# A nanobody interface on a bacterial DUF2249 protein

The surface covered by the nanobody combined a proline-containing loop with an adjoining helical face, where hydrophobic side chains lay beside polar and charged ones. It belonged to a bacterial DUF2249 domain-containing protein, of which the sequence used here may represent a single domain.

Target sequence: MQLIPENAQKVDVEGATVDFYKFEKDGITYYAFDTSRCGPPEPMVNAMAGLKLITAPNVKLIMINHKMPMGLLNKIEENYDIEKEELPDGRVKLVFSYRPGKSEEANLNDSSCHG

Starting nanobody sequence: QVQLVESGGGLVQAGGSLRLSCAASGSTGPFFVMGWYRQAPGKQRELVAAISSSGSTYYGDFVKGRFTISRGNAKNTVYLQMNSLSVEDTAVYYCAATQWYDRLNLTTYWGQGTQVTVSS

The predicted pose of the binder on its target:
Amino acid sequence: MQLIPENAQKVDVEGATVDFYKFEKDGITYYAFDTSRCGPPEPMVNAMAGLKLITAPNVKLIMINHKMPMGLLNKIEENYDIEKEELPDGRVKLVFSYRPGKSEEANLNDSSCHG
Amino acid sequence: QVQLVESGGGLVQAGGSLRLSCAASGSTGPFFVMGWYRQAPGKQRELVAAISSSGSTYYGDFVKGRFTISRGNAKNTVYLQMNSLSVEDTAVYYCAATQWYDRLNLTTYWGQGTQVTVSS
């Protein structure tokens, strides 16, 4: 099962400390990152940076990590729809989706630096 | 304003030891994670060790049991005990502290760095 397509484009994401990749499938824009070889606080830092990209129902974030990130889930499960999958190699894959009415309450895209 | 001040760097012979200290001031605490990164000339900054508010620790693969991270009693101080140093450990070592500034937003503060030089 291919986690990130070969044609994914490397993109710069504000606040990220690992590479992010962008691709489109079936009208959905995906951003993906892998913190499975990272220690704290990197999984949380990169997840929060990536969640700011989920601005509409047609944008999703894929996180690959070495274990289920319970701290992250406890903080944001009320704000996003989250699909969770344990991979055969022991890593986890999470797909975060926009949750109408709830994702706006996260306030992750209000930088106040609008100029 | 949160400020991180590192100390304890310097020149040491290979096989020797150093203890780095980092104190945070201006913090309304607590920090989510405190830790140490290092950067050698021409190389990317890399995570050396991290410790969470609950005391859980993480070490980069290159540490191989030689370094130990710990927190001071005041919670805003972190130490890195560095043993069996080799020339490859020569770098500027940075203290970093990551803190929630509201429910869903993180920030990371960085120290100015302390030079560690290991001579053969």
């Amino acid at each position: 099962m291919q986690l990130i397509p070969e044609n994914a484009q490397k993109v710069d994401v504000e606040g990220a400390t690992v590479d992010f990749y962008k691709f489109e499938k079936d009208g959905i824009t995906y951003y993906a990152f892998d913190t499975s070889r990272c220690g704290p606080p990197e999984p949380m830092v990169n997840a929060m940076a990536g969640l700011k990209l989920i601005t509409a129902p047609n944008v999703k974030l894929i996180m690959i990590n070495h274990k289920m990130p319970m701290g992250l889930l406890n903080k944001i499960e009320e704000n996003y729809d989250i699909e969770k999958e344990e991979l055969p190699d022991g890593r986890v894959k999470l797909v975060f989706s926009y949750r109408p009415g709830k994702s706006e309450e996260a306030n992750l895209n209000d930088s106040s630096c609008h100029g | 304003q949160v400020q991180l001040v590192e100390s304890g760097g310097g020149l040491v012979q290979a096989g020797g030891s150093l203890r780095l200290s980092c104190a945070a001031s201006g913090s309304t605490g607590p920090f989510f994670v405190m830790g140490w990164y290092r950067q050698a000339p021409g190389k990317q900054r890399e995570l050396v060790a991290a410790i969470s508010s609950s005391g859980s620790t993480y070490y980069g693969d290159f540490v191989k049991g030689r370094f130990t991270i710990s927190r001071g009693n005041a919670k805003n101080t972190v130490y890195l005990q560095m043993n069996s140093l080799s020339v490859e450990d020569t770098a500027v070592y940075y203290c970093a502290a990551t803190q929630w500034y509201d429910r869903l937003n993180l920030t990371t503060y960085w120290g100015q760095g302390t030079q560690v030089t290991v001579s053969s």

All structures and changes in binding were computed, and none was measured in the laboratory. Residues are numbered sequentially along each chain, without an antibody numbering scheme.

In the starting design, CDR1, CDR2 and nearby framework residues gathered around the target's Pro40 and Pro41, while CDR3 extended across the helices. Each subsequent design carried one replacement and was compared with the best design so far.

## CDR3 beside the target's Lys75

Changing leucine 104 to valine appeared, in the prediction, to impair binding severely. This CDR3 leucine had rested against the target's Lys75 and Ala106, and with valine the nanobody could not be placed reliably. Valine is shorter and branches closer to the backbone, so it may have failed to reach the same surface. Leucine was retained.

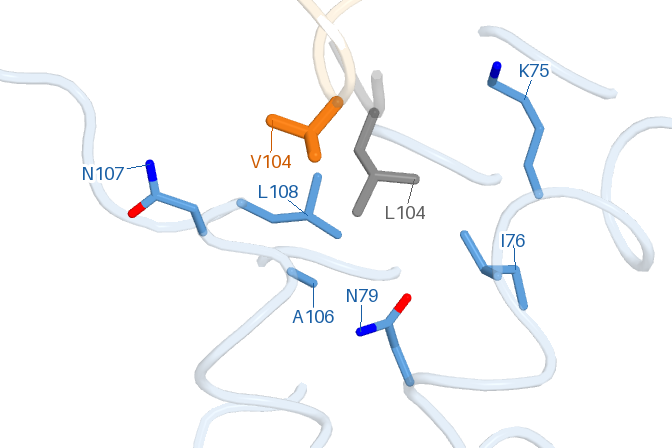
Leucine 104 to valine, overlaid on the earlier pose near the target's Lys75, Asn79 and Ala106, with the old side chain in gray, the new one in orange and target residues in blue. Dashes in these pictures mark polar contacts in a single prediction; the text counts only contacts that most of the models share.

Following the replacement of arginine 103 by lysine, the complex was predicted to be less stable. In CDR3, Arg103 had formed hydrogen bonds with the target's Lys75 and Asn79 and a salt bridge with its Glu78. Lysine gave no dependable binding geometry and was not kept. Since it preserved the positive charge, the loss probably reflected the reach and hydrogen-bonding capacity of arginine's guanidinium group.

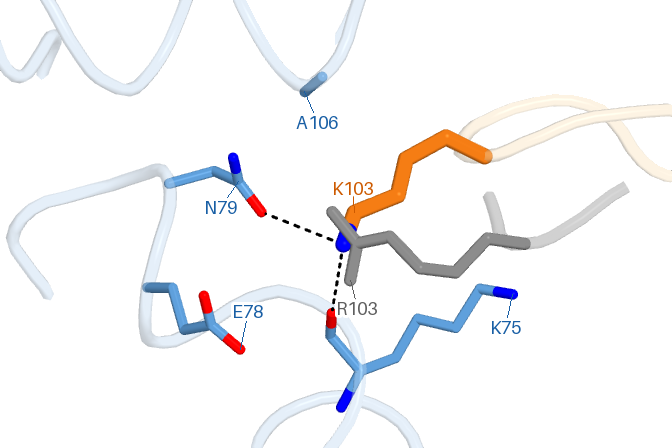
Arginine 103 to lysine, with the target's Lys75, Glu78 and Asn79.

## Around the proline pair

The next design changed threonine 98 to phenylalanine, and predicted binding was enhanced by it. At the base of CDR3, threonine had touched only the target's Pro41, whereas the ring also reached Thr17 and Val45, plausibly filling space that had been empty. In the binder's framework, Tyr37 gained packing against the target's Thr17 and Glu42, and Gln44 gained a hydrogen bond to its Asp19. The binder's Phe32, Val33 and Leu47 gave up some contact with the proline loop, but Phe98 was carried forward.

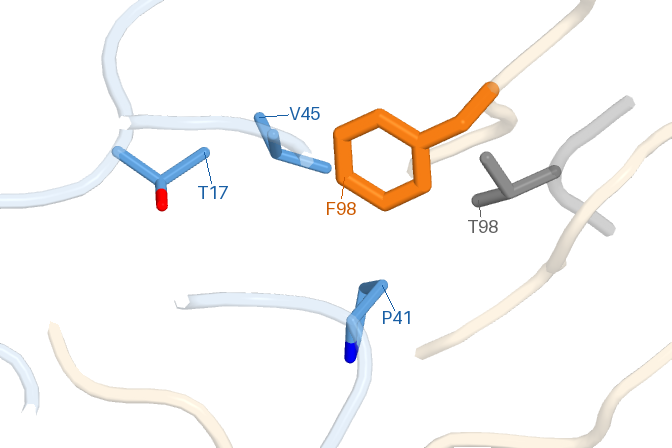
Threonine 98 to phenylalanine, with the target's Thr17, Pro41 and Val45.

Changing tyrosine 58 to methionine appeared to weaken modelled binding greatly. This CDR2 tyrosine had lain against the target's Gly39 and Pro40 and formed a hydrogen bond to the Gly39 backbone. Methionine offers neither a flat ring nor a hydroxyl group, which may explain why no well-defined complex emerged. Tyrosine stayed.

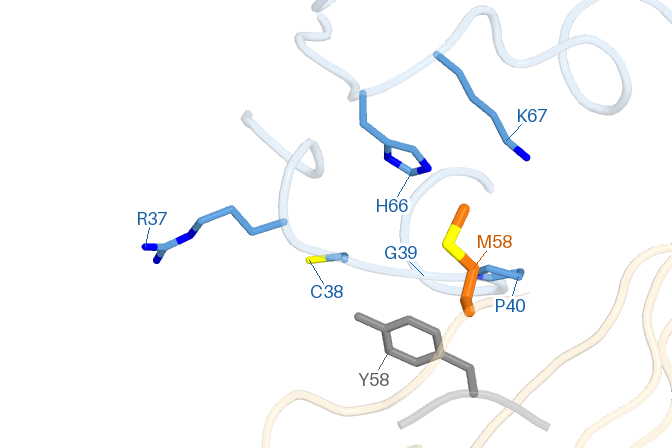
Tyrosine 58 to methionine, beside the target's Cys38, Gly39 and Pro40.

## CDR3 along the helical face

After leucine 106 was changed to isoleucine, the computed complex was far less stable. Leucine had contacted the target's Val45, but its isomer left the nanobody's position uncertain and was set aside. The two are alike in size and hydrophobicity, so the position of the branch was the likely cause.

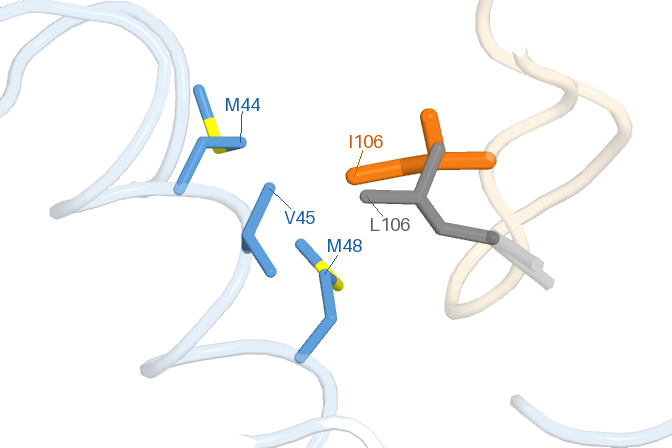
Leucine 106 to isoleucine, with the target's Met44, Val45 and Met48.

Leucine 106 to alanine was also examined, and predicted binding was sharply diminished. A lone methyl group presumably could not reproduce leucine's packing on the target's Val45, although there was no trustworthy structure in which to confirm this. Leucine again remained.

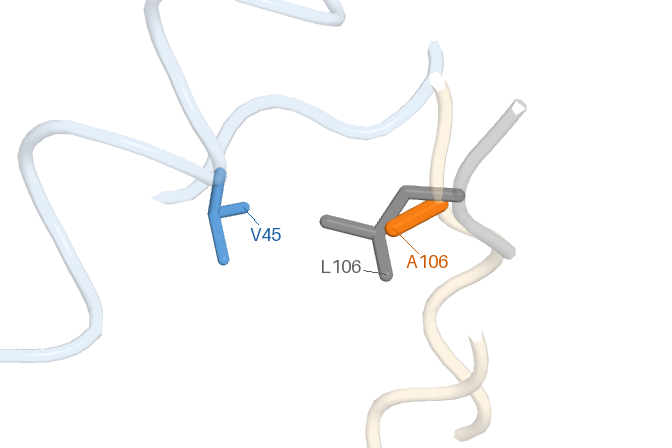
Leucine 106 to alanine, superimposed on the earlier pose beside the target's Val45.

Changing tyrosine 101 to arginine appeared to improve predicted binding greatly. Neither residue made a persistent contact with the target, so direct contacts did not explain the result. Elsewhere in CDR3, Asn105 gained a hydrogen bond to the target's Lys52, and Thr108 came to rest on its Gly15. An indirect effect on the shape of the loop was possible but unproven. Arg101 joined Phe98 in the best design so far.

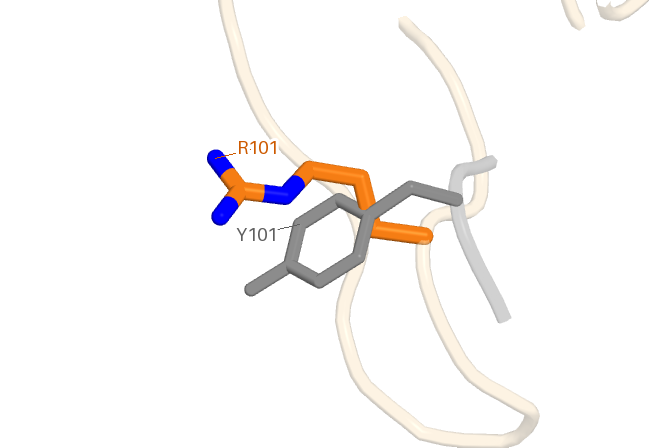
Tyrosine 101 to arginine, with no target residue near enough to be drawn.

Following the change of leucine 106 to glutamine, the modelled complex was much less stable. By this stage, leucine lay against the target's Met44, Val45 and Met48. Glutamine yielded no convincing arrangement of the two proteins and was rejected. Its polar amide was probably costly to bury against such a hydrophobic patch.

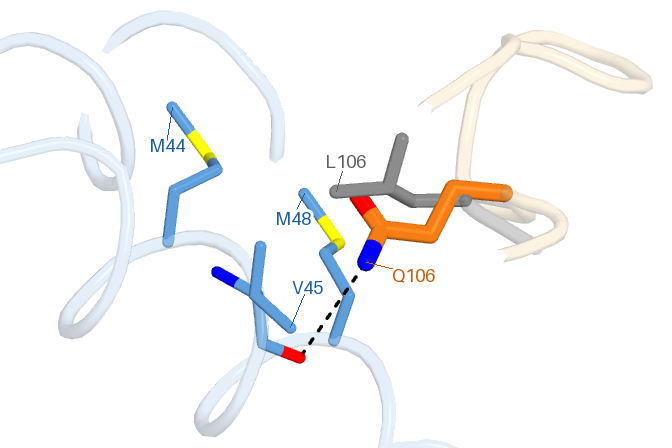
Leucine 106 to glutamine, with the target's Met44, Val45 and Met48.

When phenylalanine 98 to tyrosine was examined, predicted binding was reduced. The ring still met the target's Pro41 and Val45 but no longer its Thr17, and the binder's Thr108 lost both its packing and its hydrogen bond with the target's Gly15. The added hydroxyl may have been hard to accommodate without shifting this edge of the interface. Phenylalanine was kept.

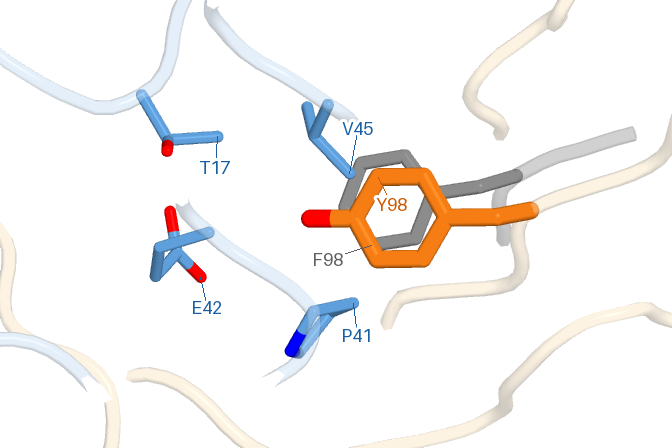
Phenylalanine 98 to tyrosine, among the target's Thr17, Pro41, Glu42 and Val45.

Changing tryptophan 100 to tyrosine appeared to impair computed binding severely. Tryptophan had spanned the target's Met44, Met48 and Lys75, whereas tyrosine touched only Lys75. The broad indole ring seemed better suited to covering the methionines than a smaller ring with a polar tip, and it was retained.

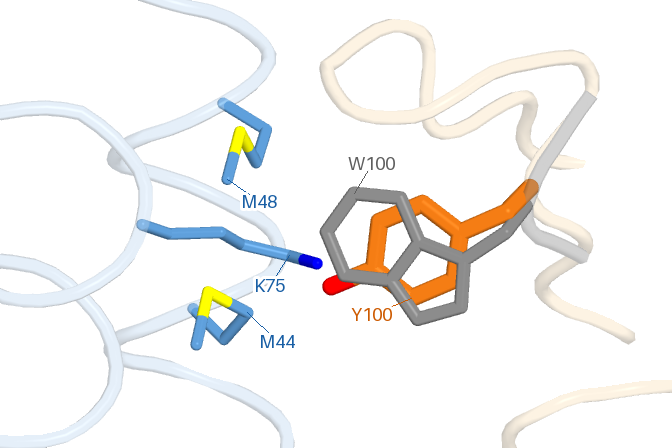
Tryptophan 100 to tyrosine, with the target's Met44, Met48 and Lys75.

After leucine 106 to isoleucine was repeated, now with Arg101 present, the complex was predicted to be far less stable. Leucine's fit against the target's Met44, Val45 and Met48 gave way to an unresolved placement, and the design was dropped. The same result in both backgrounds supported a requirement for leucine's shape.

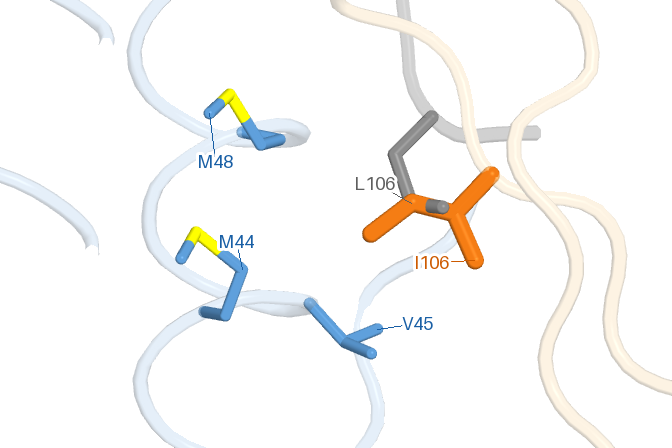
Leucine 106 to isoleucine, beside the target's Met44, Val45 and Met48.

Leucine 104 to valine was likewise re-examined, and expected binding was diminished, though less drastically than before. Leucine now contacted the target's Met48, Lys75, Asn79 and Ala106, of which valine kept only Ala106. This agreed with the idea that valine was too short, and leucine stayed.

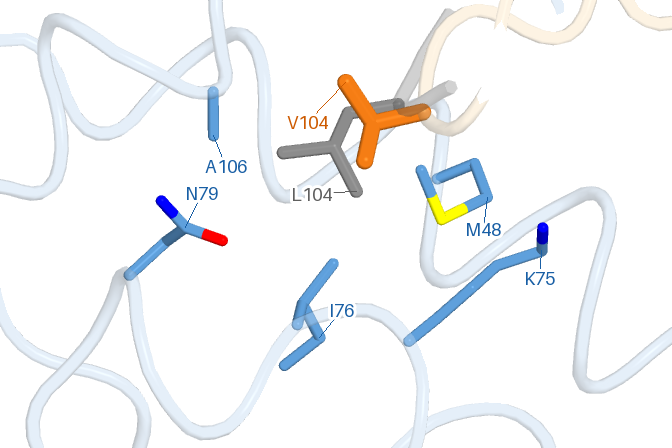
Leucine 104 to valine, with the target's Met48, Lys75, Asn79 and Ala106.

Changing arginine 103 to serine appeared to weaken predicted binding greatly. Arginine had been hydrogen-bonded to the target's Lys75 and Asn79, and with serine no reliable complex was obtained. Serine can also form hydrogen bonds, but probably could not span the distance. Arginine was retained.

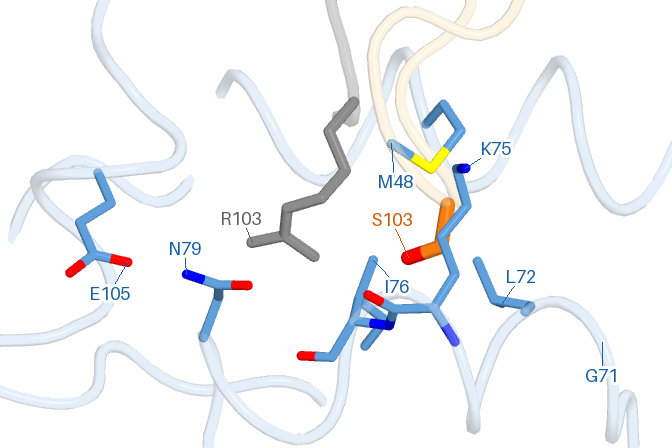
Arginine 103 to serine, overlaid on the earlier pose near the target's Lys75, Ile76 and Asn79.

## Side chains facing the target's Pro41

Following the change of alanine 50 to methionine, the modelled complex was less stable. This CDR2 alanine had only grazed the target's Pro40 and Pro41, while methionine packed against Pro41. The contacts therefore did not account for the decline, although confining a long, flexible side chain may have carried a cost. Alanine remained.

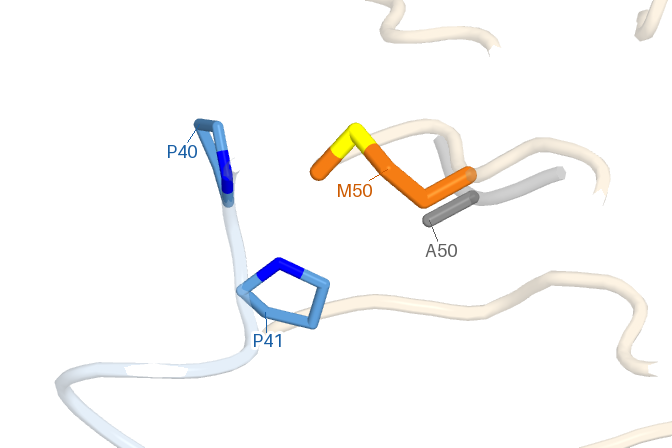
Alanine 50 to methionine, next to the target's Pro40 and Pro41.

Valine 33 to tyrosine was examined next, and predicted binding was enhanced. In CDR1, valine had contacted only the target's Pro41, but tyrosine covered Pro40 as well, and the binder's neighbouring Phe32 regained its contact with Pro41. Aromatic rings often pack favourably against proline, which offered a likely explanation. Tyr33 was carried forward with Phe98 and Arg101.

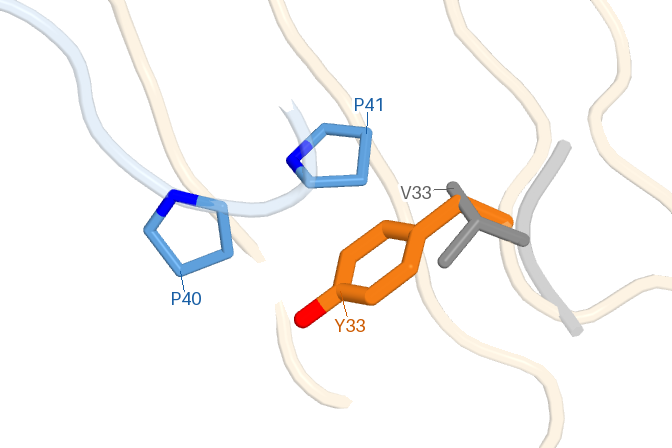
Valine 33 to tyrosine, with the target's Pro40 and Pro41.

Changing phenylalanine 98 to leucine appeared to impair modelled binding severely. Leucine held on to the target's Pro41 and Val45 but lost Thr17. The binder's Phe32 also left Pro41, and its Asn105 and Thr108 lost their hydrogen bonds to the target's Lys52 and Gly15, respectively. The phenyl ring may thus have helped to seat a wider region of the nanobody, and it was kept.

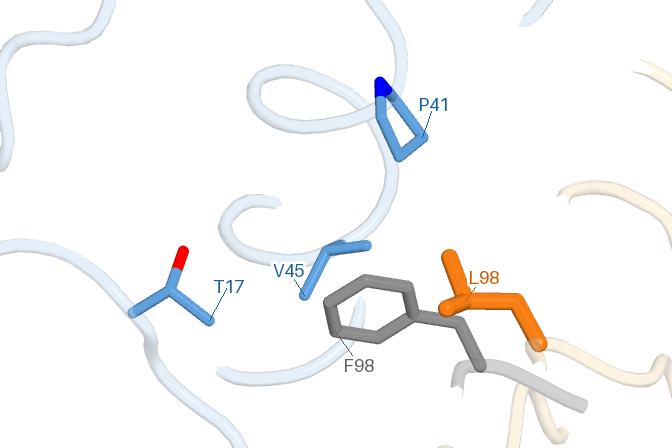
Phenylalanine 98 to leucine, with the target's Thr17, Pro41 and Val45.

## The methionine patch

After tryptophan 100 was changed to isoleucine, the computed complex was less stable. Isoleucine touched the target's Met48 but neither Met44 nor Lys75. The binder's Leu106 exchanged its contact with Met44 for packing on the target's Ala49 and a backbone hydrogen bond to its Lys52, while the binder's Phe32 lost contact with the target's Pro41. This rearrangement apparently could not compensate for the missing indole, and tryptophan stayed.

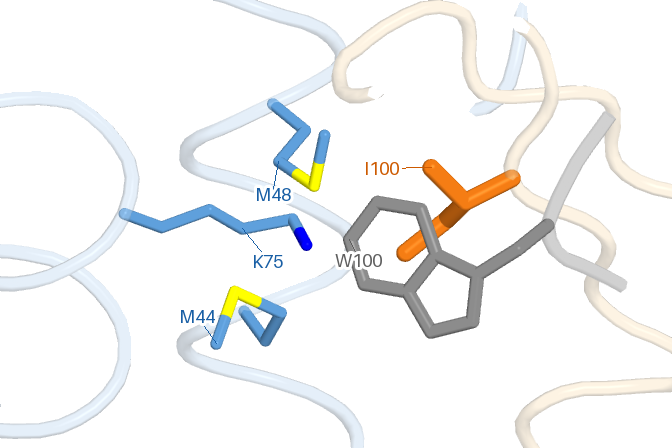
Tryptophan 100 to isoleucine, with the target's Met44, Met48 and Lys75.

Leucine 106 to lysine was then examined, and predicted binding was greatly diminished. The nanobody had no settled position on the target, and the replacement was not adopted. Lysine would have brought a charge to the spot where leucine met the target's Met44, Val45 and Met48, which was probably unfavourable.

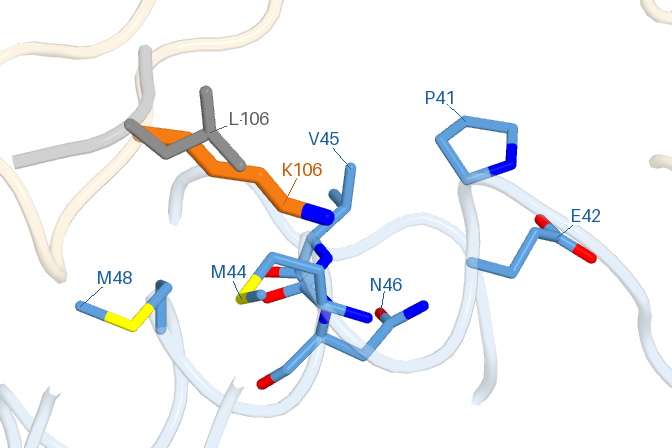
Leucine 106 to lysine, superimposed on the earlier pose near the target's Met44, Val45 and Met48.

## The interface as a whole

The best design overall combined threonine 98 to phenylalanine, tyrosine 101 to arginine and valine 33 to tyrosine. It was predicted to bind far better than the starting design, and its interface was modelled with confidence.

Final nanobody sequence: QVQLVESGGGLVQAGGSLRLSCAASGSTGPFFYMGWYRQAPGKQRELVAAISSSGSTYYGDFVKGRFTISRGNAKNTVYLQMNSLSVEDTAVYYCAAFQWRDRLNLTTYWGQGTQVTVSS

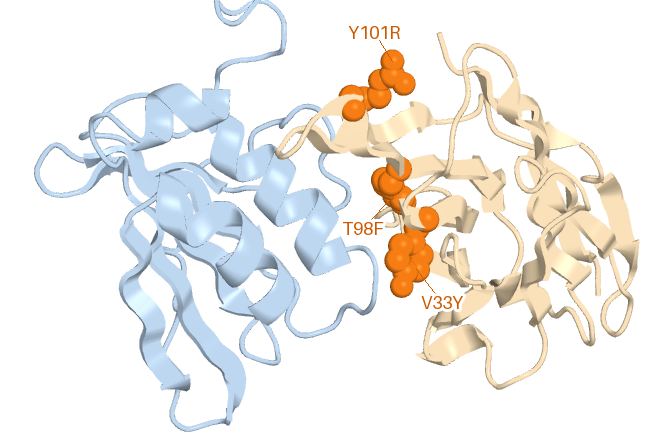
The whole final complex, with the target in pale blue, the binder in pale orange and the side chains that differ from the start as orange spheres.

Around the target's Pro40 and Pro41, the predictions favoured aromatic side chains on the binder: Tyr33 over both prolines, Tyr58 hydrogen-bonded to the loop backbone, and Phe98 extending to the target's Thr17 and Val45. Position 98 was selective, since threonine, leucine and tyrosine all missed Thr17 and fared worse. At position 50, a small alanine was preferred to methionine.

On the helical face, the predictions favoured the binder's Trp100 and Leu106 over the target's Met44 and Met48, with its Leu104 reaching the target's Lys75 and Ala106 and its Arg103 hydrogen-bonding to Lys75 and Asn79. Arginine was also preferred to tyrosine at binder position 101, despite making no steady contact. The replacements to avoid, on this computed evidence, were smaller side chains at 100 or 104, methionine at 58, lysine or serine at 103, and any shortened, differently branched, polar or charged substitute of the kinds tried for Leu106.